Researcher: The target is a restriction endonuclease, or possibly one domain of it: MVVIELSESELSWCLENAKKIVEHYSKKGSKGSGTYNHNKVDSNLVGYKSEVACKKWFSEFIPLQEVRCHFEDYLQPNTNGDIQIKTQGFEIKGLRPHHWDKFKRCIPPHQLEKYVKHDRIVVWTVTTGDIKNNEVDIKGWNWCKEVKEHGVFRQTICANIWLKEDDRMRDLDSLKDLLS

The starting minibinder is: QEVEADPEELDFLFDQLARMPPEEIQEMARYAARHGFRLNLAGIRRYGRENPELGELMEEFFERIEQ

Predicted structure:
Amino acid sequence: MVVIELSESELSWCLENAKKIVEHYSKKGSKGSGTYNHNKVDSNLVGYKSEVACKKWFSEFIPLQEVRCHFEDYLQPNTNGDIQIKTQGFEIKGLRPHHWDKFKRCIPPHQLEKYVKHDRIVVWTVTTGDIKNNEVDIKGWNWCKEVKEHGVFRQTICANIWLKEDDRMRDLDSLKDLLS
Amino acid sequence: QEVEADPEELDFLFDQLARMPPEEIQEMARYAARHGFRLNLAGIRRYGRENPELGELMEEFFERIEQ
């Protein structure tokens, strides 16, 4: 596990882009801009903080020009993952702490199907939707095909593939080794 | 067998939905229909009434799954 601290400018960038992507996908008929936007912005802030933290961590040992951050342009279709290093695409899965505690490593099956088709690596992160919290925990990683192979299908309200066992999550030192 | 809606699982679902483009929500619904997943729509609607800040997400979710 690695804890990444985001700067004030990085947090500001995350918040601004969380607001932009929420506004971009809002329907014209929506009148509840205050309450609805608050919840959606906080959720997207978890995602953006997680992606920026992974960019920052990769940049500690990968030349910056090789860390291609597709997540930074929400207007373009992302066919190469959130982050790409050479030909390897990465999907960053950020959970809130209470979701991590209960659900651990979960991916919706429609997403997992696409990730496996494209040989993605998933990176698991934990942070809050609170702009004042500048920390992101990078927990570990998996090949998405490992999540498909060893994950448990779970249907309650909606379906997820759940990688339950902590010892099936790969540590970050092994990801550094892979990328060397 | 009908699955009872756990509030924390619903919270997680809507956190995921809030990050999905509308096209992906529709794709998720088509995937569920294709694989015969059963949804507790009554439980989801009750959760939405108790959590009105989710109203836009609830409308979008039901619009997509009804197609």

Modeller: All structures and binding effects here are computed, not measured.

Researcher: The first mutant has V3I, E8D, E53D and E60D. On the target, these positions respectively touch T156, pair with K102, lie against T35 and N39, and pair with K40. What happens?

Modeller: Predicted affinity is about the same, so the starting design remains the current lead. Binder I3 and D8 keep their partners, D53 hydrogen-bonds to target N39, and the shorter D60 hardly reaches target K40. That salt bridge may be dispensable.

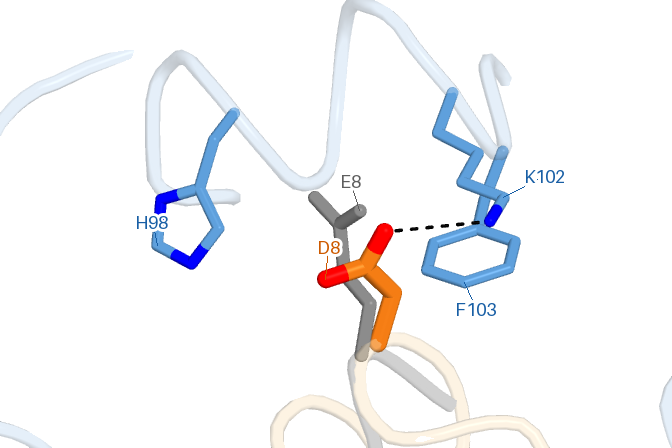
Binder edit E8D, with the old side chain gray, the new one orange, and target H98, K102 and F103 blue. The close-ups each come from a single predicted structure, whose polar contacts are dashed; some don't hold up in repeat predictions, and the text doesn't count them.

Researcher: What about E8H, E9M, Y31N and L54V? The binder's glutamates form salt bridges with target K102 and R154, its tyrosine rests against target P109 and H110, and its leucine grazes target N39.

Modeller: This set is predicted to impair binding. Both salt bridges disappear, and binder N31 and V54 make no lasting target contact. Losing charge pairing and an aromatic surface together may explain it, but no single edit can be blamed.

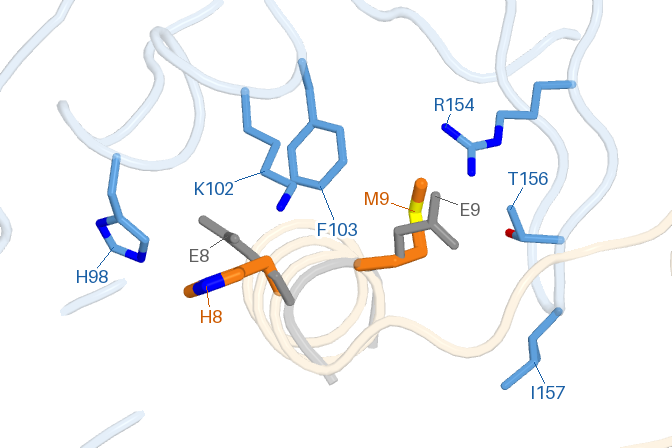
Binder edits E9M and E8H, with target K102, F103, R154 and T156.

Researcher: And D11E with D15E? Binder D11 hydrogen-bonds to target H98 and H99, while binder D15 bonds to target S43 and pairs with R96.

Modeller: Predicted affinity holds steady, and the current lead stays. Both glutamates preserve those interactions, suggesting that this polar patch has room for longer acids.

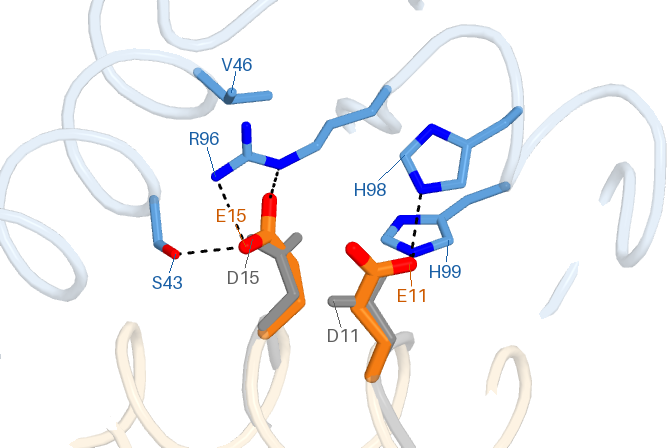
Binder edits D15E and D11E, with target S43, R96, H98 and H99.

Researcher: How do V3Q and L10F fare? The original side chains touch target T156 and I157, respectively.

Modeller: They leave predicted affinity much as it was and are not kept. Binder Q3 loses its contact, while F10 still meets target I157, where either hydrophobic side chain seems adequate.

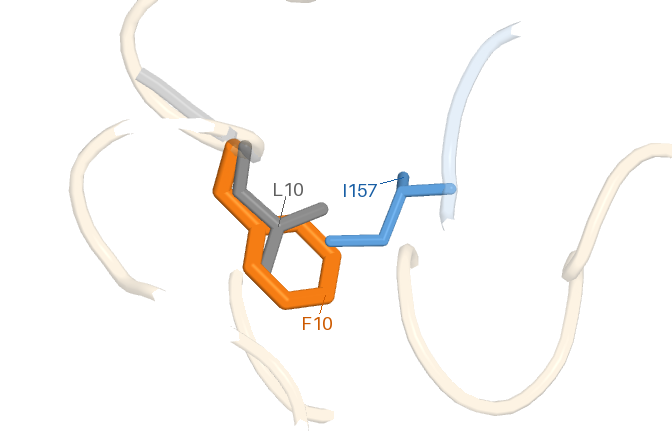
Binder edit L10F, with target I157.

Researcher: Next are E24K and F61L. Binder E24, in helix 2, hydrogen-bonds to target H110 and Q111, while binder F61 has no consistent target partner.

Modeller: Predicted affinity falls. Binder K24 loses those hydrogen bonds and brings a positive charge near target K114. Repulsion and lost bonding are plausible causes, although F61L could contribute.

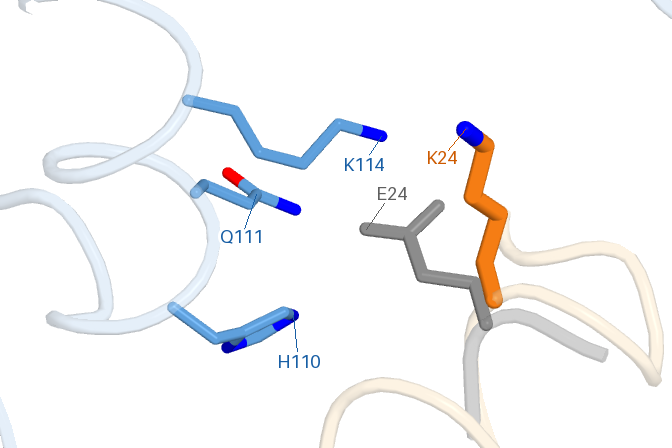
Binder edit E24K, with target H110, Q111 and K114.

Researcher: Consider E9M, D11N, R19Y and I44L. The binder's acids engage target R154 and the H98/H99 pair, and its isoleucine touches target I157. Binder R19, in helix 1, hydrogen-bonds to the target backbone at S43 and G94.

Modeller: Predicted affinity decreases sharply. Binder Y19 only leans on target N44, while binder M9 loses the salt bridge and N11 the hydrogen bonds. The leucine retains its contact. Tyrosine probably cannot reproduce arginine's flexible reach to backbone carbonyls, though several polar losses coincide here.

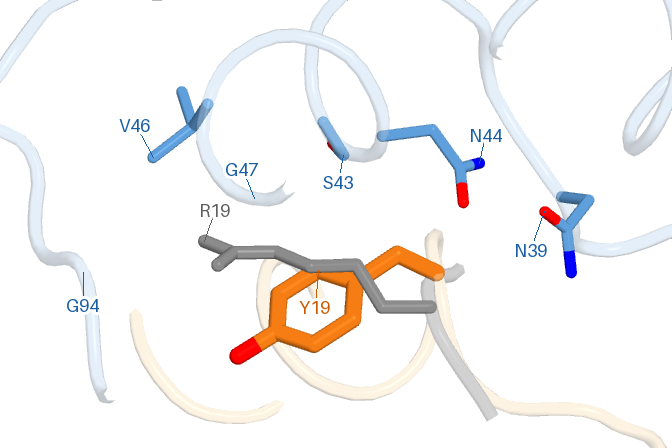
Binder edit R19Y, with target S43, N44, V46 and G94.

Researcher: What of E9T and E63D? Binder E9 pairs with target R154, bonds to T156 and touches F103. Binder E63 makes no regular target contact.

Modeller: There is little change in predicted affinity, so neither is adopted. Binder T9 retains only the contact with target F103, which suggests that the salt bridge here is not essential.

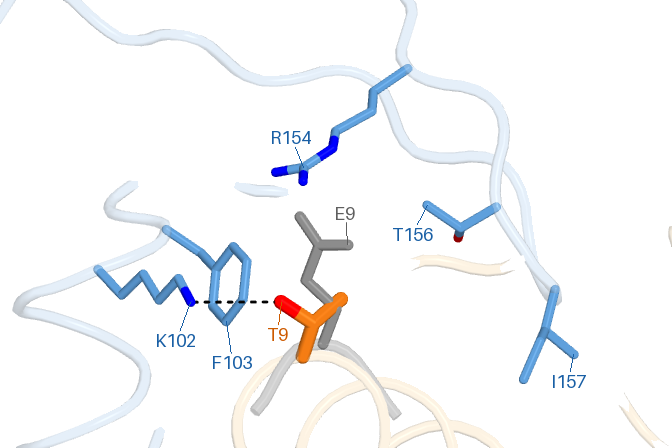
Binder edit E9T, with target F103, R154 and T156.

Researcher: Now F12W and F61M. Binder F12, in helix 1, nestles among target L95, H99, F103 and C106, while binder F61 is off the interface.

Modeller: Predicted affinity is essentially unchanged, as is the current lead. The larger ring leaves target L95 but reaches I107, P108, C158 and N160. The pocket apparently accepts a bigger aromatic without rewarding it.

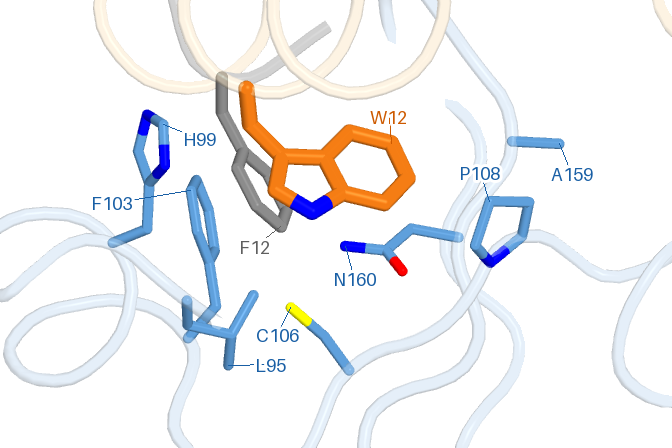
Binder edit F12W, with target L95, H99, F103, C106 and P108.

Researcher: And E8L with E53D? Binder E8 pairs with target K102, and binder E53 lies against target T35 and N39.

Modeller: Predicted affinity stays level, and the edits are set aside. Binder D53 keeps only target T35, while the leucine lies along target H98, K102 and F103. Nonpolar contact may offset the missing salt bridge.

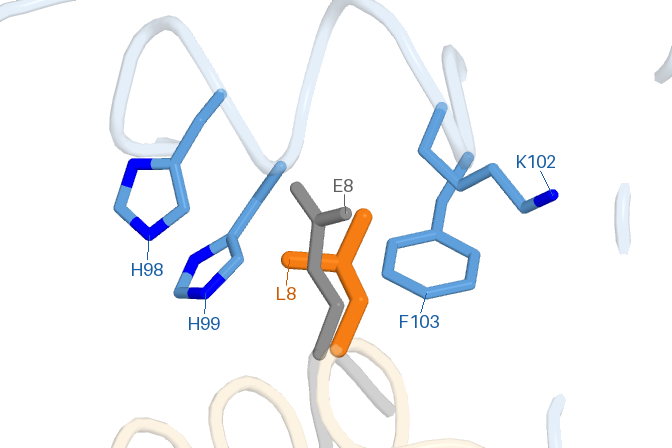
Binder edit E8L, with target H98, K102 and F103.

Researcher: What follows from A18F and E24L? Binder A18 sits against target K40 and bonds through its backbone to target N44. Binder E24 bonds to target H110 and Q111.

Modeller: The pair is predicted to impair binding severely. No reliable bound arrangement emerges, so the new contacts are unknown. A bulky ring might crowd the alanine's site, and leucine cannot supply glutamate's hydrogen bonds.

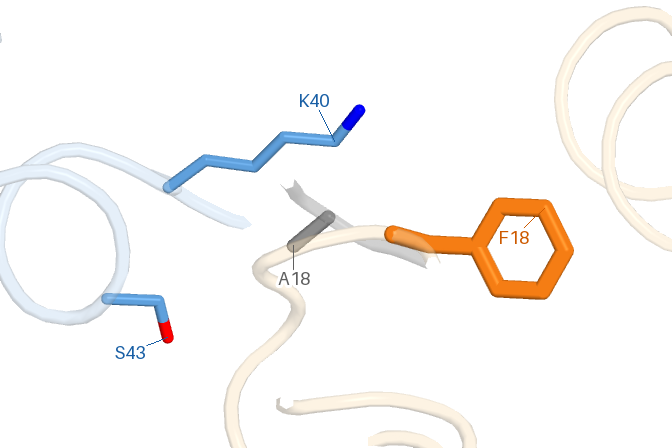
Binder edit A18F, with target K40 and S43.

Researcher: Take E9P, R19Q, E27L and E53D. On the target, the old residues respectively engage R154, the S43 and G94 backbone, H110 and K114, and T35 and N39.

Modeller: Predicted affinity falls steeply, and the binder cannot be placed with confidence. Proline may disturb helix 1, glutamine lacks arginine's reach, and leucine cannot pair with target K114, but these possible causes cannot be separated.

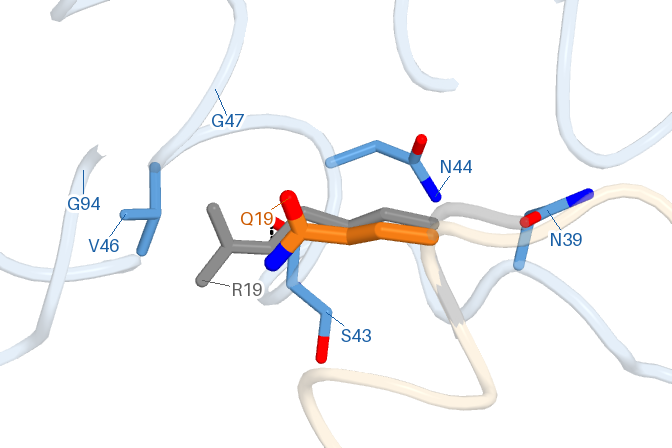
Binder edit R19Q, with target S43, N44, V46 and G94.

Researcher: How about F12E and F37R? Binder F12 occupies the pocket by target L95 and C106, and binder F37, in a loop, touches target F153, Q155 and A159.

Modeller: Predicted affinity decreases. The glutamate loses target L95 and C106, and the arginine keeps only target F153. Charged groups probably suit these largely nonpolar surfaces poorly, though either edit could dominate.

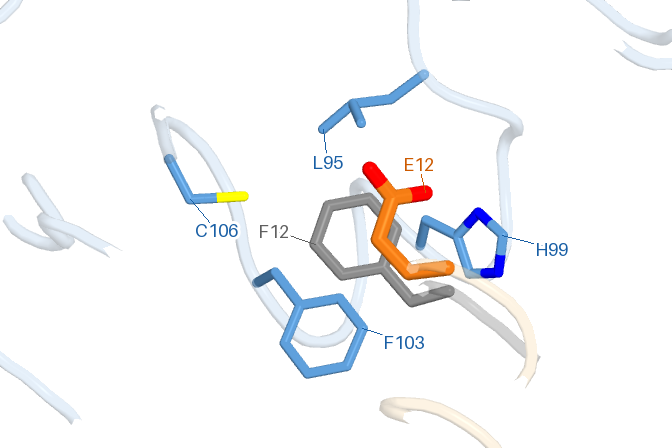
Binder edit F12E, with target L95, H99, F103 and C106.

Researcher: Another mutant has Q1E, F37L, N40H and R64E. Of the old binder residues, only F37 consistently touches the target, at F153, Q155 and A159.

Modeller: Predicted affinity rises, and this becomes the current lead, with all four edits carried forward. Binder H40, in helix 3, hydrogen-bonds to the target backbone at I157 and A159 and rests against C158. Binder L37 keeps target F153 and Q155. The binder also shifts, bringing its F14 against target Y36 and H38. The histidine's new bonds are a plausible reason, but its effect is not isolated.

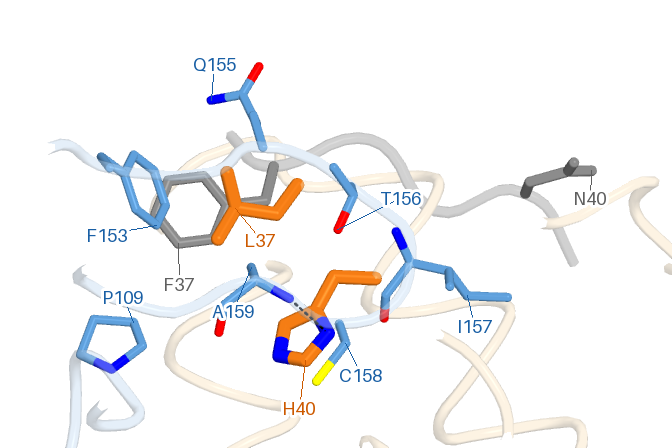
Binder edits F37L and N40H, with target F153, Q155, I157, C158 and A159.

Researcher: On that background, what do L13F, P21S, M28Y and E56F do? The binder's leucine touches target I157 and C158, its proline target Y25, and its methionine target H110. Its glutamate has no stable target partner.

Modeller: Predicted affinity hardly moves, so the current lead stands. Binder F13 and S21 keep their partners, Y28 adds a bond to the backbone of target C158, and the ring at 56 meets target G29. Losses elsewhere, including binder F14's contacts, may offset these gains.

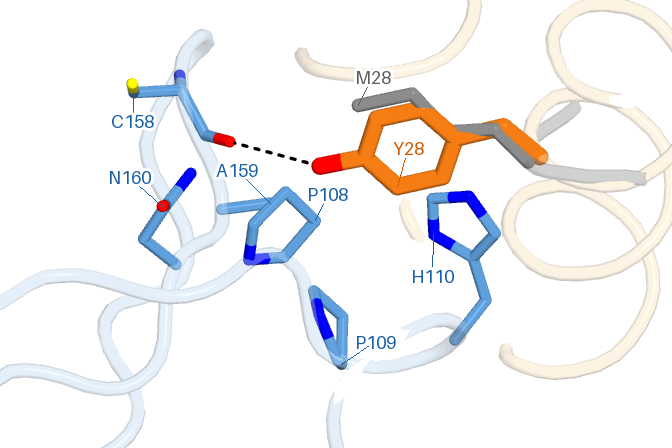
Binder edit M28Y, with target P108, P109, H110 and C158.

Researcher: And F14W with M58S? Binder F14, in helix 1, touches target Y36 and H38, while binder M58, in a loop, has no persistent target contact.

Modeller: Together they are predicted to improve binding, and both join the current lead. Neither new residue holds a steady contact with the target, so the contacts do not explain the gain.

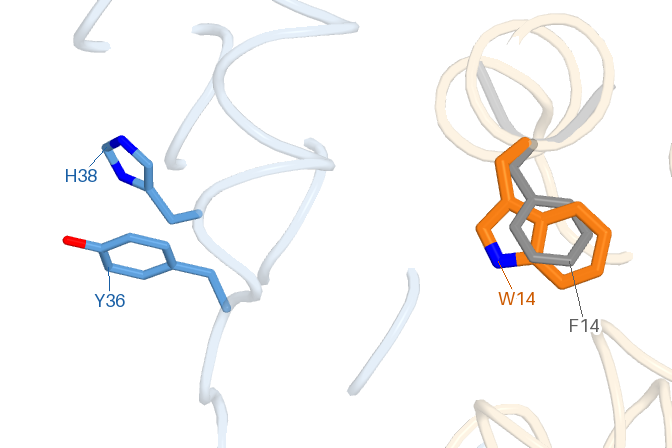
Binder edit F14W, with target Y36 and H38.

Researcher: What about E9T and D15Q? Binder E9 pairs with target R154, and binder D15 pairs with target R96 and bonds to S43.

Modeller: Predicted affinity remains similar, and neither edit is retained. Binder T9 touches target I157, while the glutamine hydrogen-bonds to target R96 and H99. Neutral hydrogen bonds may compensate for lost charge pairing.

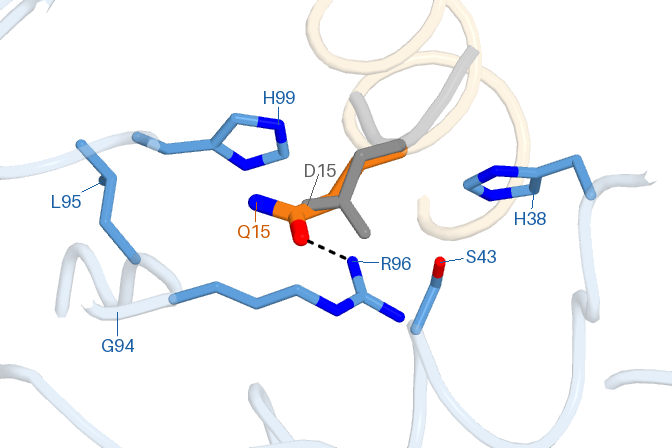
Binder edit D15Q, with target S43, R96 and H99.

Researcher: Which design is best overall?

Modeller: The one carrying Q1E, F14W, F37L, N40H, M58S and R64E. Its predicted affinity is far above the start's, and its interface is modelled with confidence. Its sequence is: EEVEADPEELDFLWDQLARMPPEEIQEMARYAARHGLRLHLAGIRRYGRENPELGELSEEFFEEIEQ

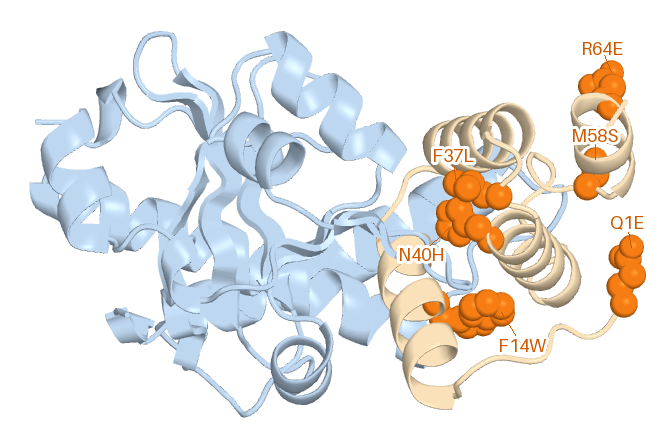
The whole final complex, with the target pale blue, the binder pale orange, and side chains that differ from the start as orange spheres.

Researcher: What does this target want from a binder?

Modeller: The predictions favor an interface built around binder helix 1: an aromatic at 12 for the pocket by target F103 and C106, a small residue at 18, and arginine at 19 to reach the target backbone. An acid suits binder position 11, while 15 accepts an acid or glutamine. In helix 2, they favor keeping glutamates at 24 and 27 near target H110, Q111 and K114, and tyrosine at 31. Binder leucine 37 and histidine 40 suit the target stretch from F153 to A159. Binder tryptophan 14 and serine 58 are favored together for unclear reasons, and positions 3, 8 and 9 allow some variation.

Because the edits come in groups, the warnings are inferences too: avoid charges at binder positions 12 and 37, bulk at 18, replacing arginine 19, lysine or leucine at 24, and proline within helix 1.